Side-chain substitutions in a minibinder against a grass HMA domain

The site on this target, an HMA domain-containing protein from the grass family (Poaceae), posed a problem of mixed chemistry. One helix presented lysine and arginine side chains beside a tyrosine and a leucine, then gave way to polar and acidic residues and a strand. A binder had to accommodate charge, nonpolar surface and exposed backbone within one interface.

Target sequence: MSDKFYRMTVRMSIDCNGCYKRIRRVLLQMQEDLDSHLIDRKQQRVSVCGAFVPQDVAIKLRNKANRRVEILEIKEIDAGDGHRP

Starting design, a helical minibinder of 94 residues: DEEVIELIMILLRFLSSRQLRNFYQVVEDIIEDDDDDEEDDEEYVEDLLIVLSRPFKHARRIIRPALRRFVRALKRNPAARRYVRAAMARLRRQ

Structure prediction before any mutation:
């Protein structure tokens, strides 16, 4: 697990209900790695948040969903109060 | 159906915030699904069971039939949808 909290957005083909359900299933199976996820079918994007290594999550998602994953954005999220009591 | 909804709500009290969030996302997918296909019910049941798998892995055989009834109730009963949404919102605020 990473010491840092990230939001990563990837593009994935989500052009049918079966594709959507497979991606949902995969993201739930990855619940140990992810704090949250969002599937945007209209824009064919998946966003994930959590304390993970982005490359590891992208590779895992590609392998489990058996489809191309294109990383669009990786943003490190500051805790806001993680350095102050 | 009220009985099964209450049973599921009791189980949700044992979930972490992350697990509860994942459960709720599947519930919203069920509610927003325009397709009343019984094959989809089993897929939702499996997804909900994945969320519940860590705290209740030894009770899957017992929980699965309850989840089937839960999914069916959400698809068929607007009052159940409203109740579950309200109940889960309260759980997530703690």
């Amino acid at each position: 697990m990473s010491d840092k909290f990230y939001r990563m957005t990837v593009r994935m083909s989500i052009d049918c209900n079966g594709c959507y359900k497979r991606i949902r299933r995969v993201l739930l199976q990855m619940q140990e790695d992810l704090d949250s996820h969002l599937i945007d079918r209209k824009q064919q994007r998946v966003s994930v948040c959590g304390a993970f290594v982005p490359q590891d999550v992208a590779i895992k998602l590609r392998n489990k969903a058996n489809r191309r994953v294109e990383i669009l954005e990786i943003k490190e999220i500051d805790a806001g109060d993680g350095h102050r009591p | 159906d009220e009985e099964v909804i209450e049973l599921i709500m009791i189980l949700l009290r044992f979930l972490s915030s992350r697990q509860l969030r994942n459960f709720y996302q599947v519930v919203e997918d069920i509610i927003e699904d325009d397709d009343d296909d019984e094959e989809d019910d089993e897929e939702y049941v499996e997804d909900l069971l994945i969320v519940l798998s860590r705290p209740f892995k030894h009770a899957r055989r017992i929980i699965r039939p309850a989840l089937r009834r839960f999914v069916r109730a959400l698809k068929r009963n607007p009052a159940a949808r409203r109740y579950v949404r309200a109940a889960m919102a309260r759980l997530r605020r703690q």

All structures and binding effects described here were computed rather than measured.

In the starting model, binder helix 2 placed R18, R21 and Q25 along target L34, D35 and H37, with N22 and V26 against target L28 and D29 at target Y20 and R24. Binder helix 3 set D40, E43 and D47 opposite target K21, R24 and R25. Binder Y44 and I50 added packing, and R54, in a loop, paired with target E32.

Step 1 combined V to A at position 4 with D to A at position 40. The predicted outcome was no real change in binding to the target. Binder position 4, in helix 1, had no lasting target contact with either side chain. Binder D40 had formed a salt bridge with target K21, which alanine only grazed, so that charge pair appeared dispensable. The starting design was retained.

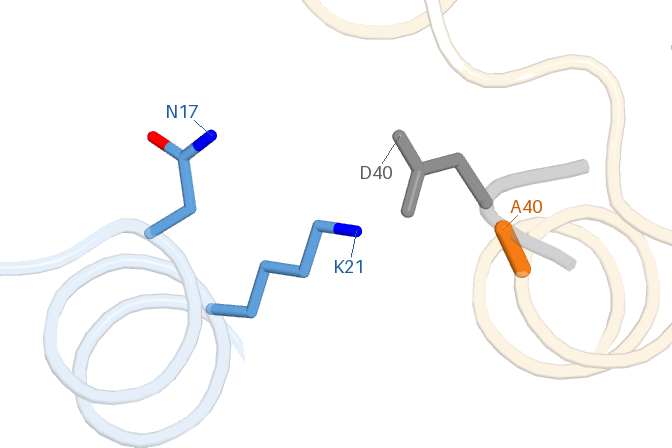
D to A at binder position 40 near target N17 and K21, with the old side chain in gray, the new one in orange and target residues in blue. Here and below, any dashes link polar atoms that lie close in one sampled model; some don't hold up in repeat predictions, and the text doesn't count them.

Step 2 introduced Q to M at position 19 and E to L at position 46. Versus the best design so far, the variant was predicted to bind about equally well, and it was not kept. Methionine, like glutamine, hardly reached target Q31. Leucine settled against target R25, while binder E43 lost its salt bridge with target K21, an exchange with no evident net benefit.

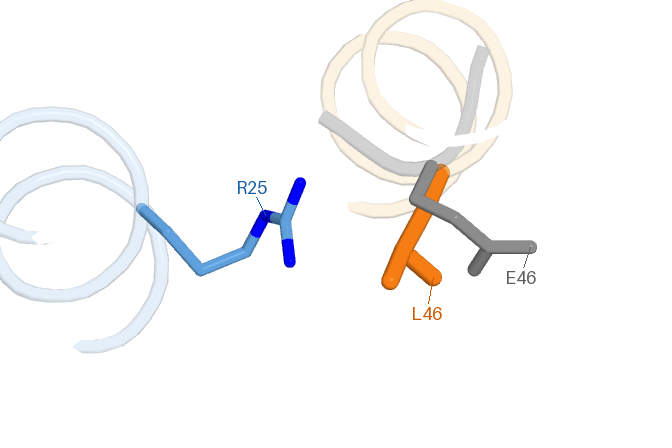
E to L at binder position 46, beside target R25.

Introduced into the binder in step 3, D to E at position 40 left the predicted affinity essentially conserved. The longer acid still paired with target K21, although binder E43 no longer did. Together with step 1, this suggested that position 40 was tolerant. The starting design remained in place.

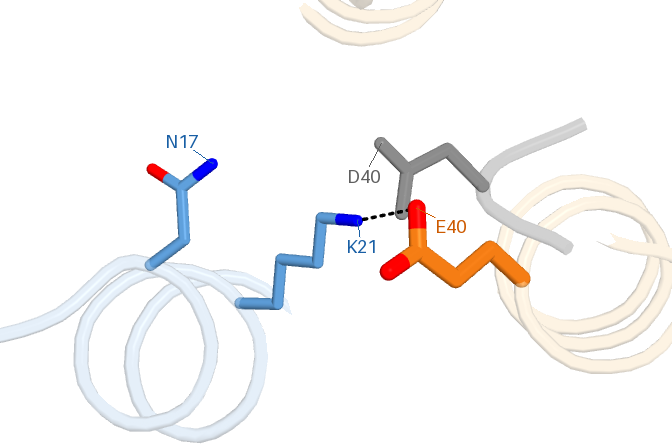
D to E at binder position 40, with target N17 and K21.

With Q to T at position 25 in step 4, the modelled association with the target seemed to hold. Glutamine had hydrogen-bonded to both the backbone and the side chain of target H37, whereas the shorter threonine scarcely met it. Those bonds apparently added little, perhaps because water could satisfy the same groups. The substitution was not carried forward.

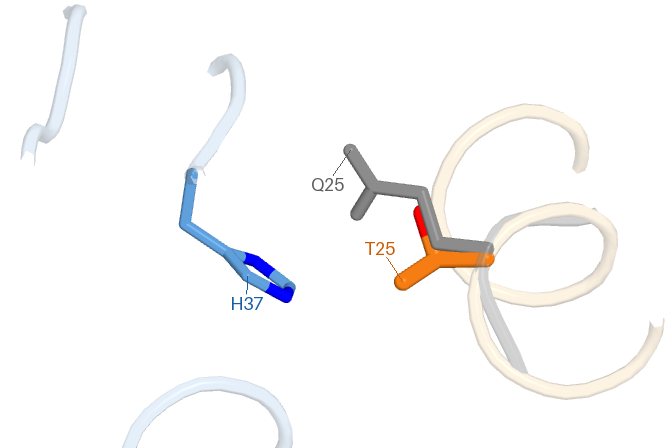
Q to T at binder position 25, next to target H37.

In step 5, the predicted outcome of D to N at position 29 was a loss of binding. Asparagine preserved the hydrogen bond and packing with target Y20 and lay against target R24, but could not form the salt bridge with it. The pairing of binder E43 with target K21 also disappeared, as it had without penalty before. Because the two side chains are nearly the same size, the missing charge was the likely cause. Aspartate stayed.

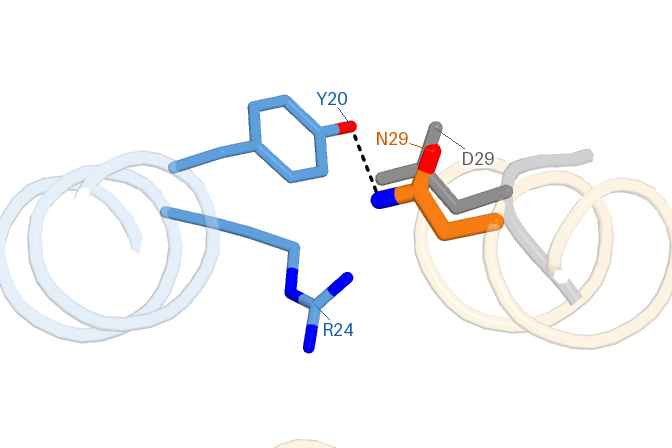
D to N at binder position 29, with target Y20 and R24.

Step 6 paired N to I at position 22 with E to H at position 46. Against the best design so far, the variant was predicted to be much the weaker binder and was dropped. Binder N22 had rested on target L28, and E46 had only brushed target R25. The variant could not be placed reliably on the target, so neither its contacts nor the share of each substitution could be established.

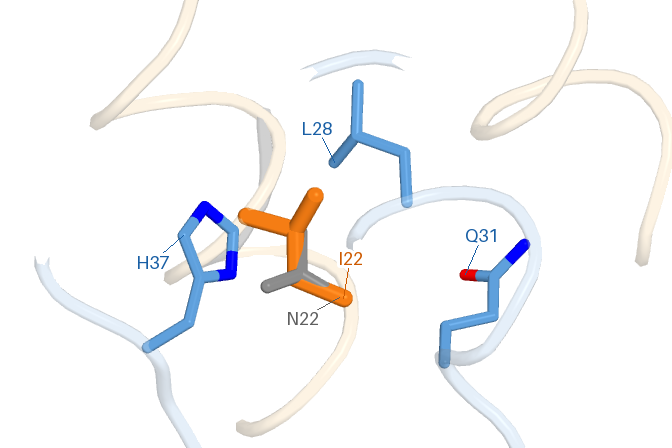
N to I at binder position 22, overlaid on the earlier design's pose, with target L28, Q31 and H37.

Made alone in step 7, N to A at position 22 compromised the predicted affinity. Alanine largely gave up the packing on target L28, and the links from binder Q25 to the target H37 side chain and from binder E43 to target K21 were lost. A methyl group was probably too small to stand in for asparagine, which was retained.

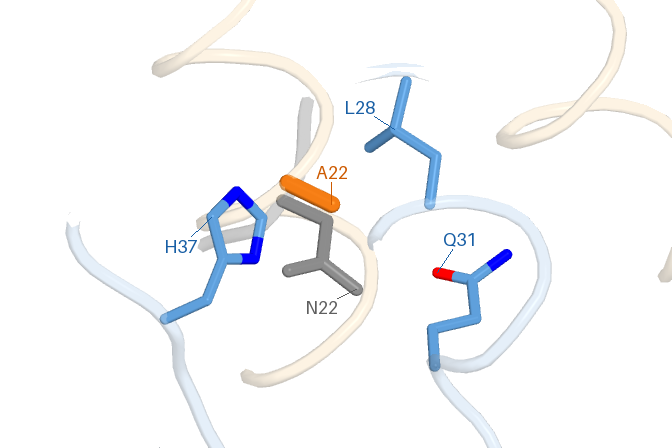
N to A at binder position 22, with target L28, Q31 and H37.

With E to I at position 43 and V to E at position 51 in step 8, the modelled association deteriorated sharply. Binder E43 had paired with target K21 and hydrogen-bonded through its backbone to target R25, while binder V51 lay at the fringe of target L28 and Q31. No dependable complex emerged for the variant, and it was discarded. Removing an acid near the basic patch or adding one near a leucine could each have been costly.

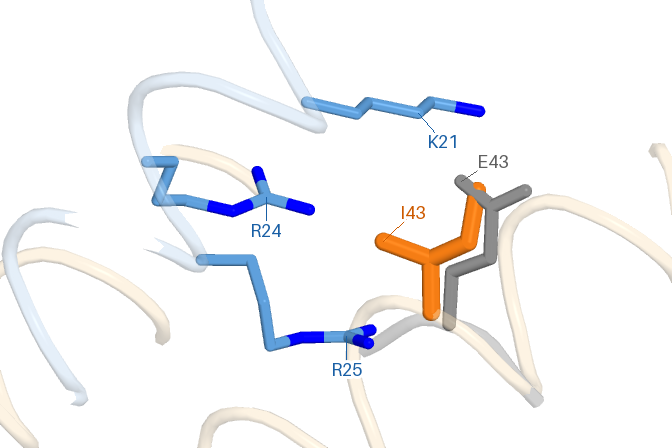
E to I at binder position 43, overlaid on the earlier design's pose, with target K21, R24 and R25.

In step 9, the computed outcome of E to D at position 43 was a gain in binding. Aspartate, one methylene shorter, kept the negative charge and the backbone hydrogen bond to target R25, but made no salt bridge with target K21 in this model. The contacts did not explain the gain. This variant became the best design so far.

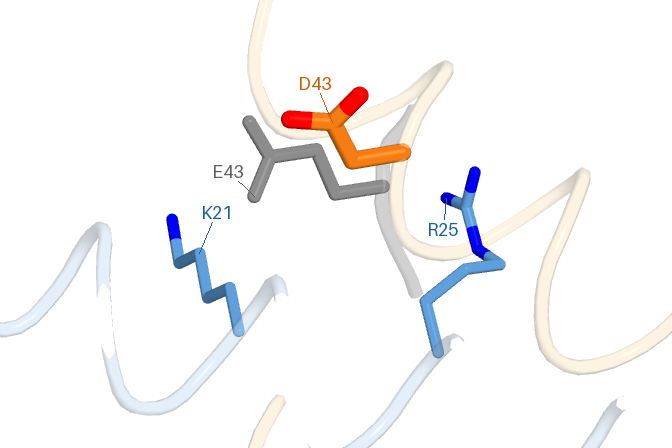
E to D at binder position 43, near target K21 and R25.

Step 10 combined Q to S at position 25 with R to P at position 54. Versus the best design so far, the variant was predicted to be the stronger binder. Serine surrendered the hydrogen bond and packing with target H37, and proline gave up the salt bridge and packing with target E32, only skimming target Q31. Elsewhere, binder R21 exchanged its salt bridge with target D35 for a hydrogen bond and packing with target H83, and binder V51 closed onto target L28. A smaller side chain or a stiffer loop may have let the helices settle differently, but the two effects were not separated. Both substitutions were carried forward.

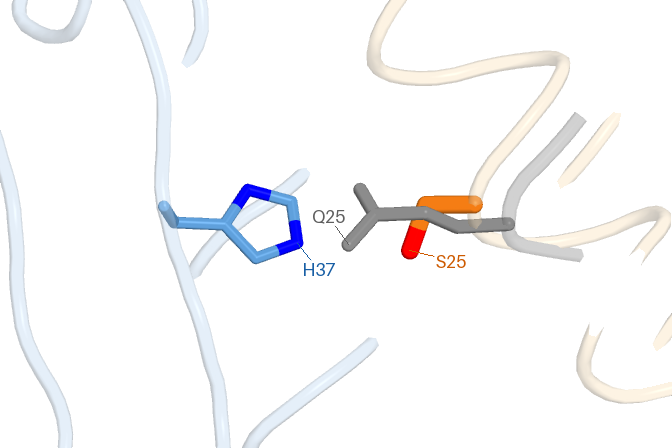
Q to S at binder position 25, next to target H37.

Introduced together in step 11, S to Q at position 25 and I to E at position 50 severely compromised the predicted affinity, and neither was kept. Glutamine, like serine, made only marginal contact with target H37. Glutamate retained the isoleucine's packing on target L28 and Q29 and its backbone hydrogen bond to target Q31, but binder R18 lost contacts with target Q31 and L34, and binder R21 its hydrogen bond to target H83. Shedding water from a carboxylate beside a leucine was a plausible cost, although that substitution was not tested alone.

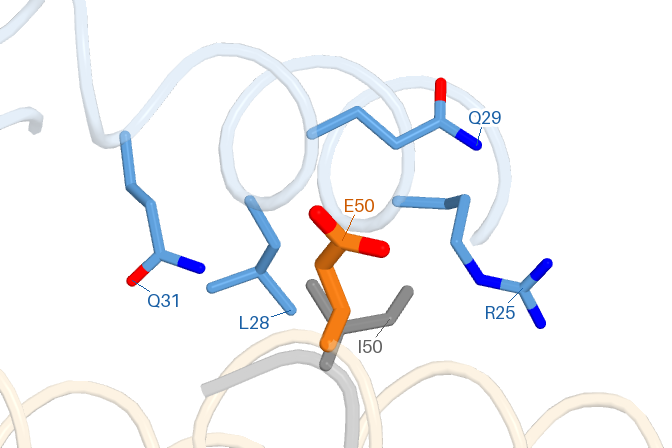
I to E at binder position 50, with target R25, L28, Q29 and Q31.

With D to W at position 47 in step 12, the predicted association worsened greatly. Aspartate had formed salt bridges with target R24 and R25 while lying against R24 and L28. The tryptophan variant yielded no trustworthy bound arrangement and was rejected. A bulky, neutral ring was presumably a poor replacement for a compact acid at the arginines.

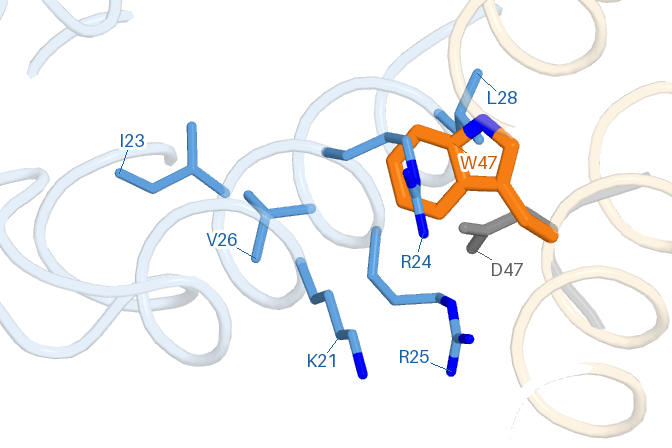
D to W at binder position 47, overlaid on the earlier design's pose, with target residues including R24, R25 and L28.

Step 13 made D to E at position 47 and V to I at position 51, and the computed outcome was a large loss of binding. Both original side chains had touched target L28, with binder D47 also bridging target R24 and R25. Each substitution added just one carbon, yet the variant's position on the target became uncertain. Crowding was a possible reason, though it could not be assigned to either residue. Both were left unchanged.

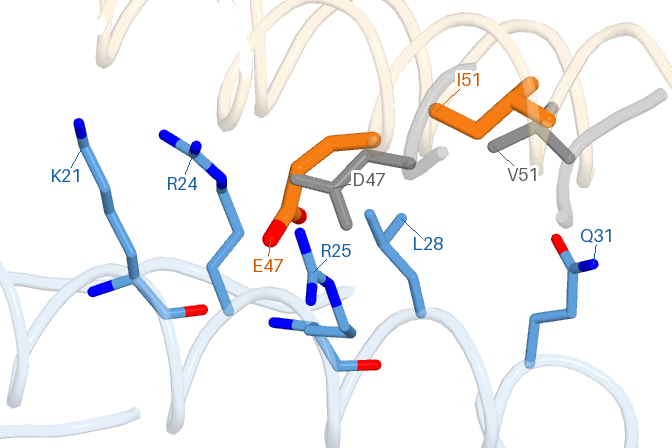
D to E at binder position 47 and V to I at position 51, with target K21, R24, R25, L28 and Q31.

Step 14 joined N to H at position 22 with E to F at position 46. Relative to the best design so far, the variant was expected to bind far more weakly, and it was set aside. Asparagine had contacted target L28 and hydrogen-bonded to target H37, whereas histidine bonded to the backbone of target Q31 and L34. Phenylalanine found no stable partner. Binder S25 and D40 gained contacts with target H37 and N17, respectively, but binder D29 lost its salt bridge with target R24 and its packing on Y20, and binder I50 left target Q29. The new contacts apparently did not repay those displaced.

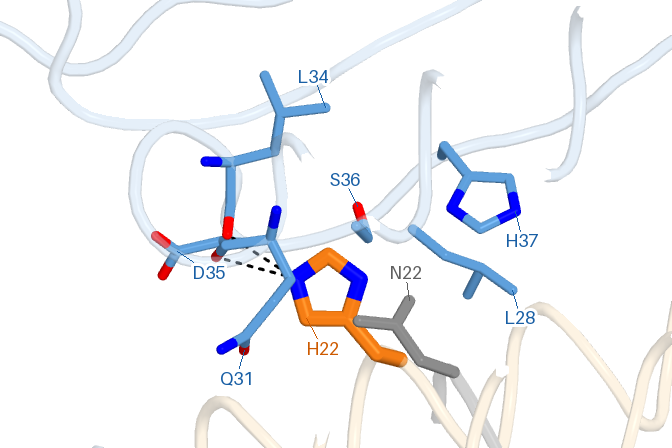
N to H at binder position 22, with target residues including L28, Q31, L34 and H37.

Placed in the binder in step 15, R to M at position 21 and D to N at position 29 gave a greatly reduced predicted affinity. Binder R21 had engaged the target D35 backbone and H83, and binder D29 had held target Y20 and R24. No reliable complex was obtained, and the pair was dropped. The loss was larger than for asparagine alone in step 5, which hinted that the arginine's hydrogen bonds also mattered, although the parent designs differed.

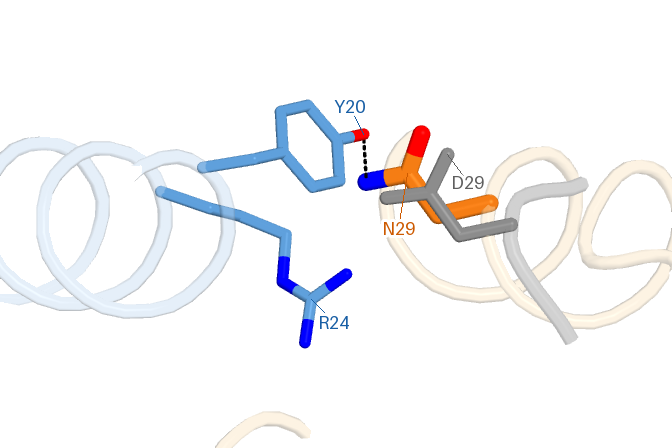
D to N at binder position 29, beside target Y20 and R24.

With Q to L at position 19 and I to V at position 30 in step 16, the modelled association seemed to improve. Leucine lay against target Q31, which glutamine had hardly reached, and binder N22 moved its hydrogen bond from target H37 to Q31. Position 30 made no persistent target contact before or after. A closer fit around target Q31 was a reasonable explanation, but an indirect contribution from valine could not be excluded. Both substitutions entered the best design so far.

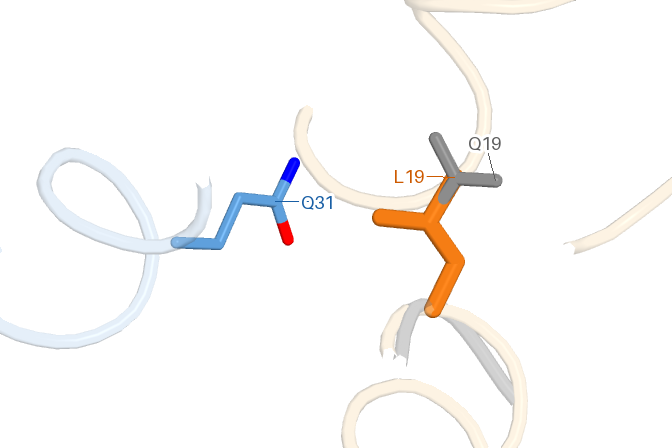
Q to L at binder position 19, next to target Q31.

In step 17, the predicted outcome of N to L at position 22 was a large loss of binding. Leucine touched target L28 and Q31 but could not supply the hydrogen bond to Q31. Binder R18, R21 and V51 also lost contacts with target L34, the D35 backbone and L28, respectively. Since the alanine, isoleucine and histidine variants had also fared poorly, the position seemed to need both the size and the polar amide of asparagine, which was kept.

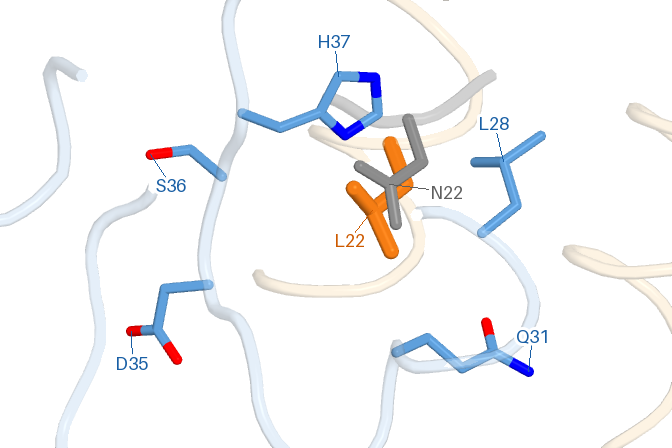
N to L at binder position 22, with target L28, Q31, D35, S36 and H37.

Step 18 combined D to E at position 47 with A to Q at position 86. Versus the best design so far, the variant was predicted to be a far weaker binder and was not adopted. Glutamate kept the contacts with target R24 and L28 but lost the salt bridge with target R25, which paired with binder D43 instead. Binder R18 no longer rested on target L34. Position 86, in helix 5, had no steady target contact in either form. Although glutamate was never tested alone, this result and step 13 suggested that length mattered at position 47 even when charge was preserved.

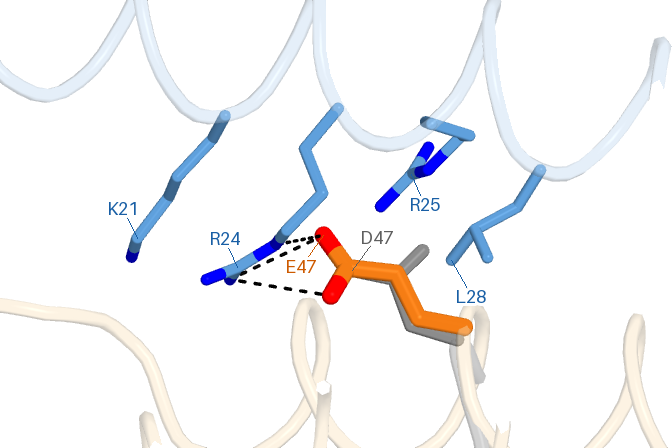
D to E at binder position 47, with target K21, R24, R25 and L28.

Introduced in step 19, D to S at position 29 compromised the computed affinity. Serine still hydrogen-bonded to target Y20 but lost the packing against it and the salt bridge with target R24. New packing of binder V26 on target L28 did not compensate. As with asparagine, a neutral hydrogen-bonding group seemed unable to replace the charge, and aspartate was retained.

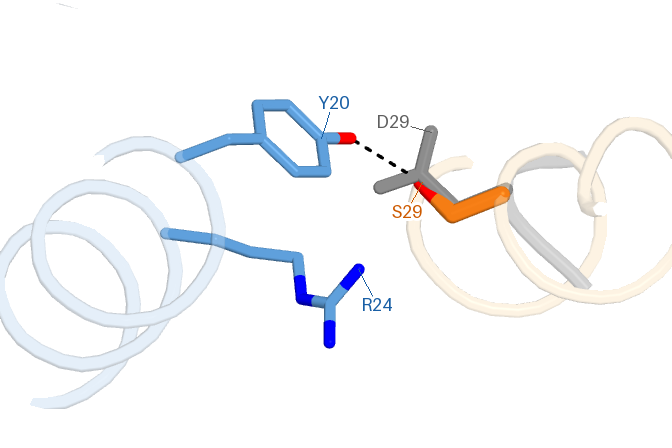
D to S at binder position 29, with target Y20 and R24.

The best design overall was that of step 16, which was predicted to bind far better than the starting design. It carried Q to L at position 19, Q to S at position 25, I to V at position 30, E to D at position 43 and R to P at position 54. Its interface was modelled with confidence, and in that model the salt bridges from binder R21 to target D35 and from binder D43 to target K21 were both present.

Final sequence: DEEVIELIMILLRFLSSRLLRNFYSVVEDVIEDDDDDEEDDEDYVEDLLIVLSPPFKHARRIIRPALRRFVRALKRNPAARRYVRAAMARLRRQ

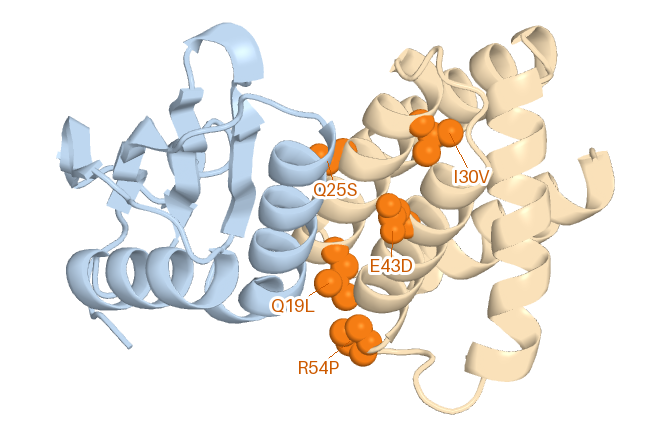
The whole final complex, with the target in pale blue, the binder in pale orange and the side chains that differ from the start as orange spheres.

Taken together, the predictions favored short acids opposite the target's basic helix: binder D29 at target Y20 and R24, D47 at target R24 and R25, and D43 near target K21. Around target L28 and Q31, they favored asparagine at binder position 22 amid the nonpolar L19, I50 and V51, while binder R18 and R21 supplied hydrogen bonds to the target backbone from E32 to D35. Support for S25, P54, L19 and V30 came only from paired substitutions, and the original polar contacts at binder positions 25, 40 and 54 appeared dispensable. The predictions disfavored neutralizing position 29, enlarging position 47 and every replacement tried for N22. On the less certain evidence of paired changes, they also disfavored removing R21 or placing an acid at position 50 or 51.